Researcher: The target is an Arm DNA-binding domain-containing protein from Acinetobacter, possibly just one domain of it, and the binder is a nanobody, numbered sequentially along its chain.

The target sequence is: MSRAINRLTALKVKNLKFDESTSNKYTDGDGLYLQINKNGSKYWRMDYTNPITKKRNTLALGVYPTIALEQARKRRDEVKLQLAEGKDPASERDSKREQAKLVVYQKVC

The starting nanobody is: DVQLQASGGGSVQAGGSLRLSCVASQNIFENRATGWYRQVPGSQRERVALIFRKYTRLAGSVEGRFTISRDNAKNSIYLQMNNLKPEDSAVYYCRAIGSKSYWGQGTQVTVSS

Predicted structure:
């Protein structure tokens, strides 16, 4: 029996509101969830186990609506592949952000 | 319990091609990172290729020569190996990765120069 994945819809993500009586975490599957803060902002996050340290960790995947549901799922799946490679997604993202800053700077010139 | 069966190994001359298959007894490849590993005697298993949904990663030593794919309807993953070299000779294992990993029994690939 398959685990449930892709539970959210674009319409549900758009219409969800902060609710003091809930955790304000809405799972999509494979560790991806939408977090709604008190001010109404919506953030994509992913819970995972660091394959090196074995500790549970949480990775920020972006801010809705700048990052839509489909893009958040793409980022989740890329993280899942990094985890299968034995890599820590947070460390890999920091290295890629440094490299991307350099590439963008050079591209403009 | 989930069983993985790897097949398609054999002997081939350098420059040749082989296609490995791995069949699962249950539908487990669709939602797991899965892939191929290889091992020569006296060494640890090395990762060759991974697939998760539509994303793939190849080891640098096989990039451009090997392709991994998945057929969810057949509960199978494949490794297409082109332009084989003697250093590709190994036992190849398929793996479904998770909190519990499942491994196939392996299939021997031998590349003669």

Where is the site?

Modeller: Mainly on the target's helical stretch from E70 to E85, plus loop residues I5, D30 and K87. All structures and binding effects here are computed, not measured. Each mutant is compared with the template, the best design so far. That is initially the starting nanobody, whose placement is too uncertain to assign its residues any contacts.

Researcher: Should A33M, in the binder's CDR1, go into affinity maturation?

Modeller: No, it is predicted to undermine binding. The longer side chain may be hard to accommodate, but the pose remains unsettled.

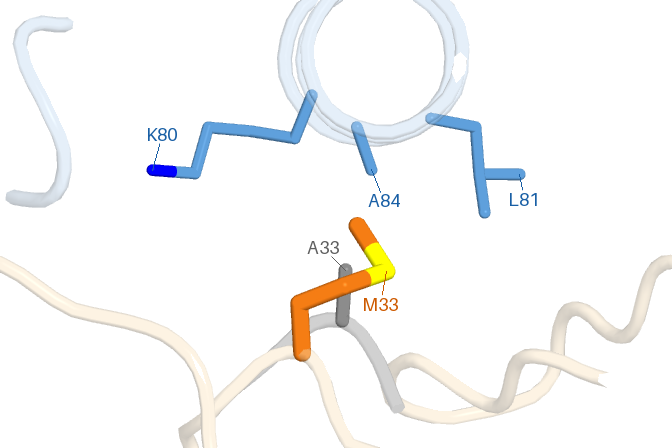
A33M near target K80, L81 and A84, with the old side chain gray, the new one orange and target residues blue. Throughout, dashed lines are the polar contacts of just the one model drawn; a bond that most other predictions lack is treated as absent in the text.

Researcher: Does N27L, also in CDR1, make a stronger or weaker binder?

Modeller: Neither; predicted binding is about equivalent. Trading an amide for a hydrophobic group leaves the placement unresolved.

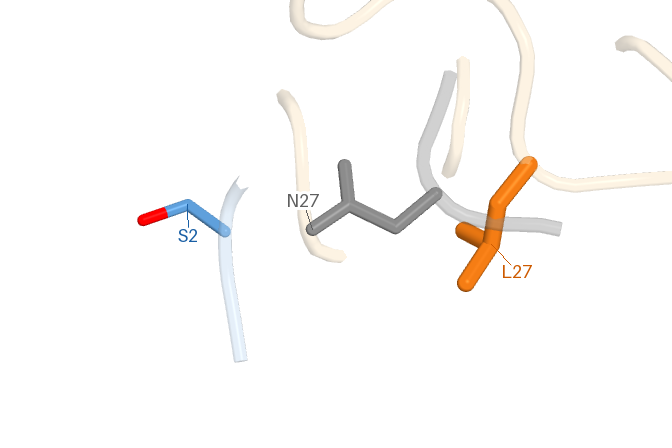
N27L with target S2.

Researcher: Does Y55F, which removes a hydroxyl in CDR2, help or hurt?

Modeller: Neither, by prediction. The mutant does acquire a credible pose, with F55 against target K74, D77 and L81, but the hydroxyl itself seems to matter little.

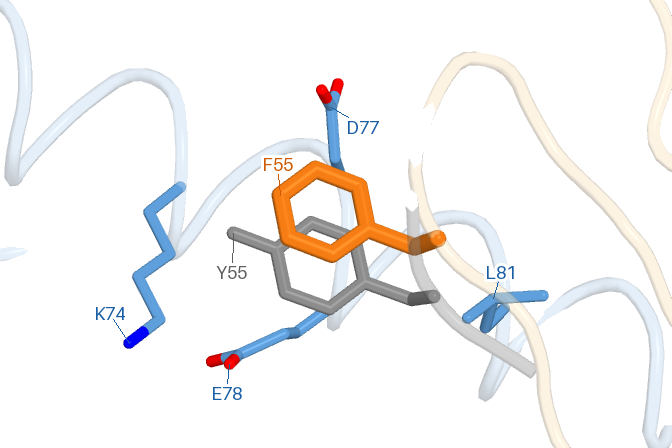
Y55F with target K74, D77, E78 and L81.

Researcher: Would you keep or drop R53N in CDR2?

Modeller: Drop it; modelled binding suffers. No reliable pose emerges, though losing the arginine's charge or reach could be responsible.

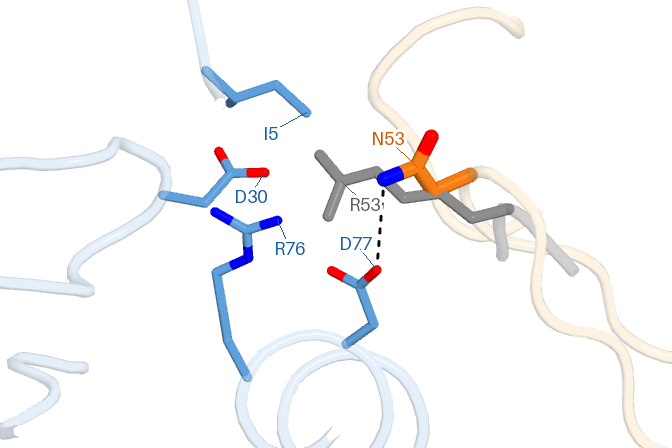
R53N with target I5, D30, R76 and D77.

Researcher: Is the interaction likely to be reinforced by R57N, further along CDR2?

Modeller: No, it is predicted to be undermined. The docking stays uncertain, so I can only suspect that a positive charge is useful here.

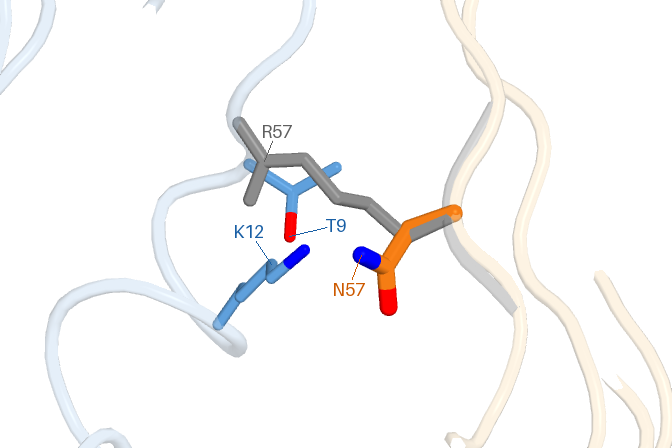
R57N with target T9 and K12, the old binder overlaid on the new pose.

Researcher: Should F52K, in CDR2, go forward for maturation?

Modeller: No, it seems to weaken computed binding. Lysine puts a charge where a hydrophobic ring was, perhaps unfavorably, but there are no trustworthy contacts to examine.

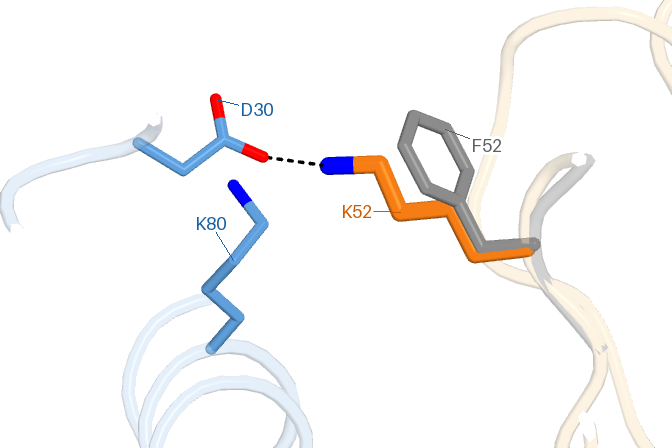
F52K with target D30 and K80, the old binder overlaid on the new pose.

Researcher: Is the R53G mutant stronger or weaker than the template?

Modeller: Weaker in the prediction, and still not reliably placed. Like asparagine, glycine removes a long cationic side chain, which may be the shared problem.

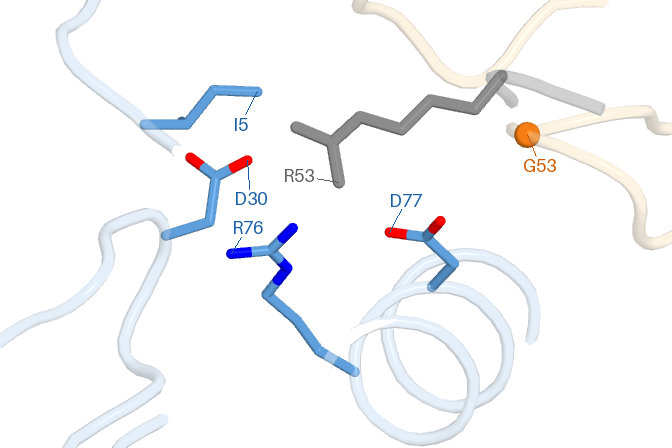
R53G with target I5, D30, R76 and D77.

Researcher: Does F52E help or hurt?

Modeller: It hurts predicted binding, and the pose stays ambiguous. With either charge faring worse, position 52 probably prefers a nonpolar residue.

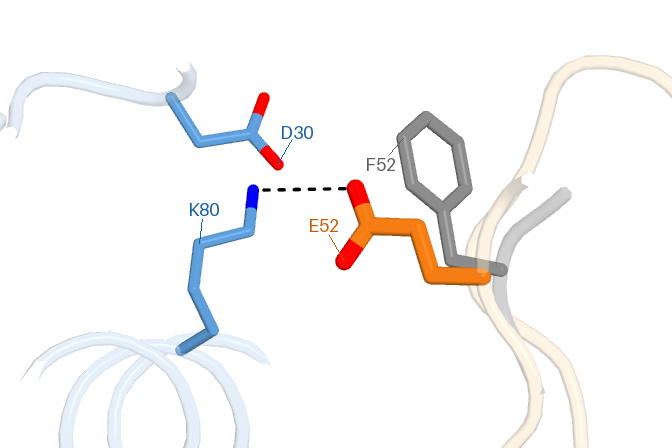
F52E with target D30 and K80, the old binder overlaid on the new pose.

Researcher: Would you keep Y55H or drop it?

Modeller: Either way; expected binding hardly shifts. This smaller, polar ring yields no dependable pose, and the template stays.

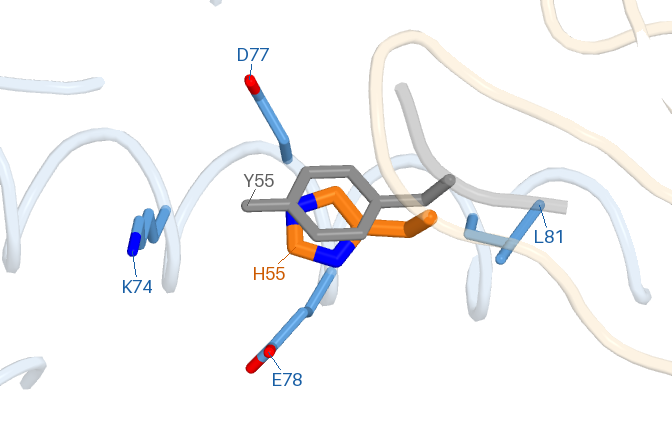
Y55H with target K74, D77, E78 and L81.

Researcher: Is Y55W likely to reinforce the interaction?

Modeller: No, the prediction is that it undermines it. The placement is doubtful, but the double ring may be too bulky.

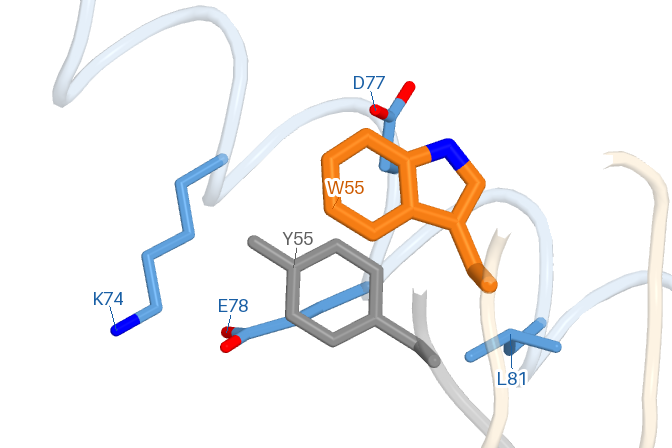
Y55W with target K74, D77, E78 and L81.

Researcher: Should Y55V go into maturation?

Modeller: Yes, it boosts predicted binding greatly and becomes the template. V55 nestles against target K74, D77, E78 and L81, on successive helical turns. Charged residues have nonpolar stems, and a compact, branched side chain plausibly fits among them better than any of the rings.

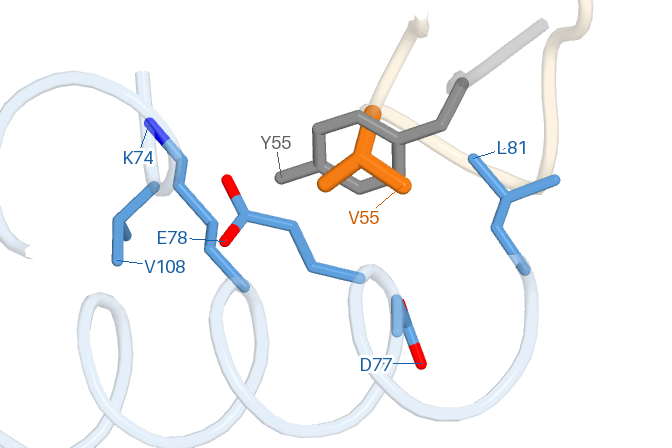
Y55V with target K74, D77, E78, L81 and V108.

Researcher: In this template, I51 of CDR2 only grazes target L81. Is I51W a stronger or weaker binder?

Modeller: A weaker one, as modelled. W51 also just grazes L81, while binder R53 gains contact with target I5. These contacts don't explain the loss.

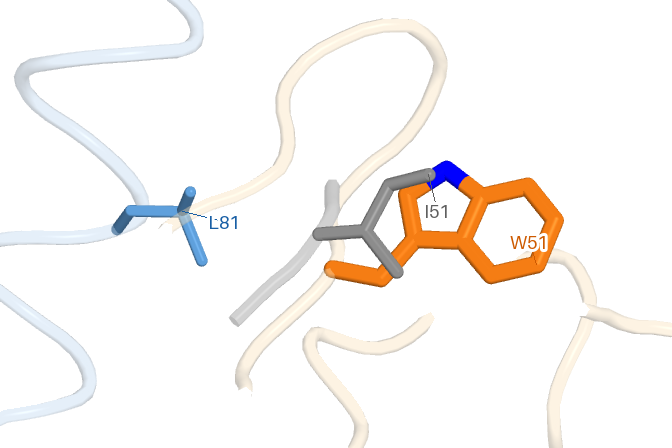
I51W with target L81.

Researcher: Binder L50, in CDR2, rests against target L81 and E85. Does L50I help or hurt?

Modeller: It is predicted to hurt. Isoleucine meets the same residues, so the contacts give no explanation; branching nearer the backbone may fit less well.

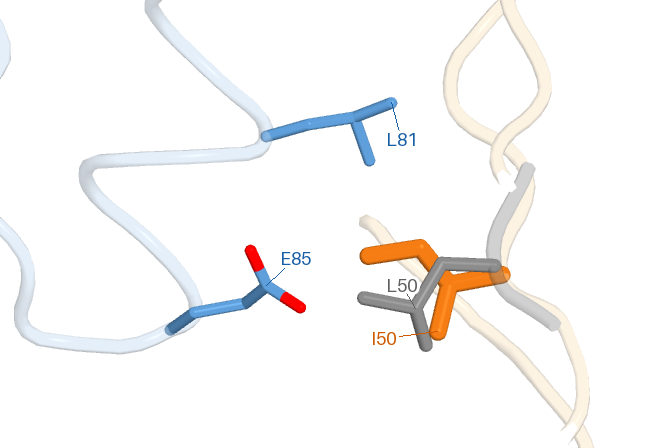
L50I with target L81 and E85.

Researcher: Binder A33 lightly brushes target L81 and A84. Would you keep or drop A33F?

Modeller: Drop it; computed binding suffers badly. F33 presses against K80, L81 and A84, and binder R47 and R57 gain packing with target E85, but I97 in CDR3 loses A84. Given the methionine result, I infer that bulk here disturbs how the nanobody sits, despite the added contact.

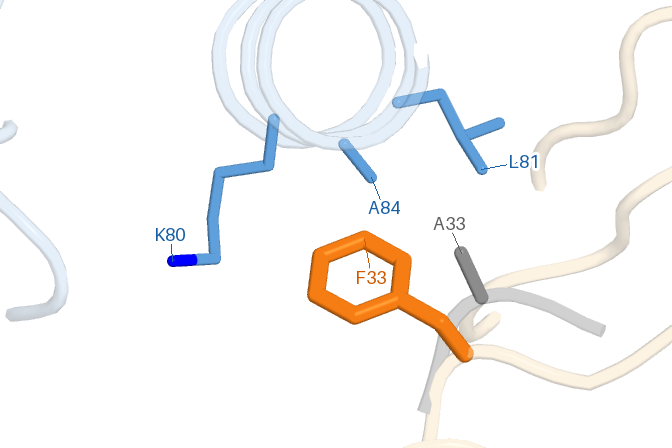
A33F with target K80, L81 and A84.

Researcher: Binder R57 lies against target L81 and forms a salt bridge with E85, close to the similarly charged K87. Is R57K likely to reinforce the interaction?

Modeller: Yes, predicted binding strengthens, making this the template. K57 gives up the L81 contact but retains the salt bridge, still near K87. Since asparagine fares worse, the charge probably matters, though the contacts don't show why lysine beats arginine.

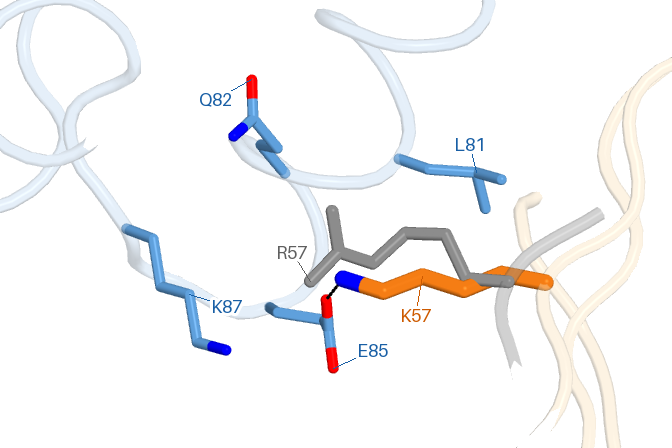
R57K with target L81, Q82, E85 and K87.

Researcher: Binder F52 sits against target D77, K80 and L81. Should F52L go into maturation?

Modeller: Yes, it seems to boost modelled binding, so it joins the template. L52 meets the same residues. Elsewhere, binder R47 is no longer close to target K87, and R53 loses its packing against D77. Leucine, unlike lysine or glutamate, keeps the position nonpolar, and may fit better than the ring; reduced repulsion at R47 could contribute.

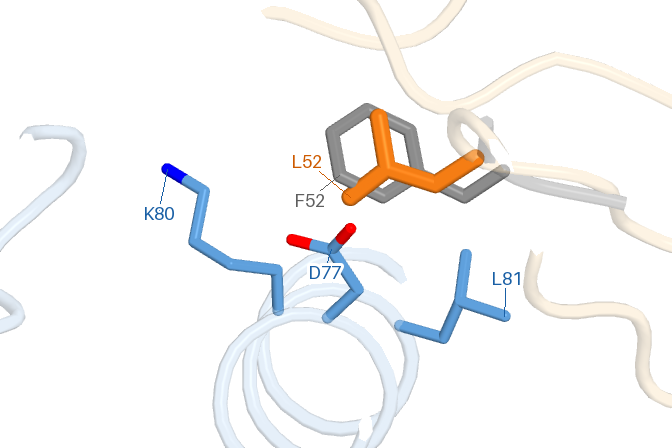
F52L with target D77, K80 and L81.

Researcher: Binder R53 touches target I5 and forms salt bridges with D30 and D77, near the positive R76. Is R53H stronger or weaker?

Modeller: Much weaker, by prediction. H53 hydrogen-bonds to D77 and leans against it, but the I5 contact and both salt bridges are gone. Histidine is shorter and mostly neutral, so, like asparagine and glycine, it presumably cannot link the two acids.

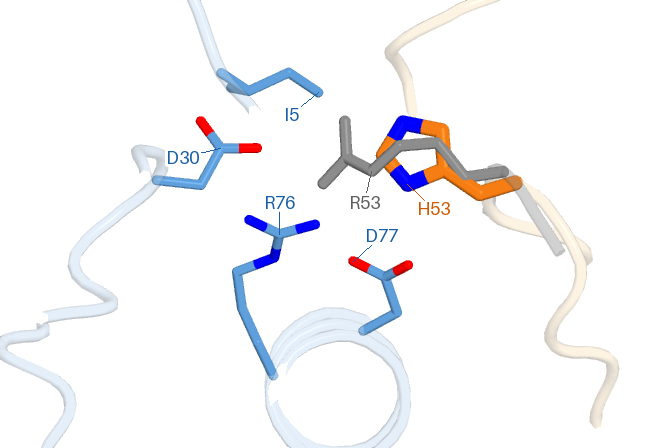
R53H with target I5, D30, R76 and D77.

Researcher: Which design is best overall?

Modeller: The one carrying Y55V, R57K and F52L. It is predicted to bind far better than the start, with a confidently modelled interface.

Its sequence is: DVQLQASGGGSVQAGGSLRLSCVASQNIFENRATGWYRQVPGSQRERVALILRKVTKLAGSVEGRFTISRDNAKNSIYLQMNNLKPEDSAVYYCRAIGSKSYWGQGTQVTVSS

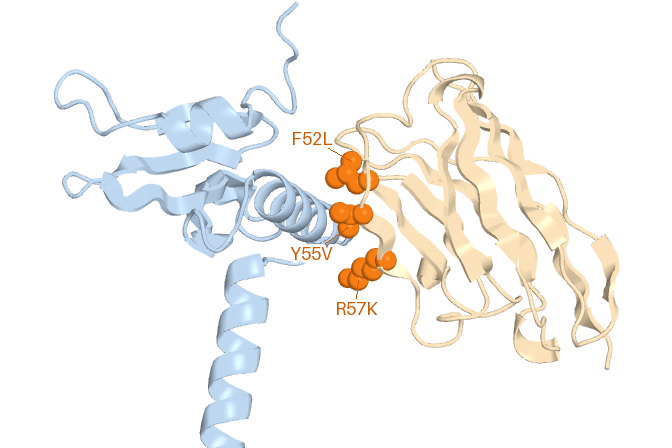
The final complex, with the target pale blue, the binder pale orange and the side chains changed from the start as orange spheres.

Researcher: What does this target want from a binder?

Modeller: The predictions favor a CDR2 that surrounds target L81 with modest aliphatic side chains: leucine at 50 and 52, and valine at 55. Binder I97 adds contact with target A84. Around that patch they favor positive charges paired with the target's acids: R53 reaching D30 and D77, and K57 and framework R47 meeting E85.

They argue against bulk at binder positions 33 and 51, rings at 55, especially tryptophan, charge at 52, isoleucine at 50, and short, neutral residues at 53 or 57. Shape and charge pairing appear to count for more than simply touching more of the target.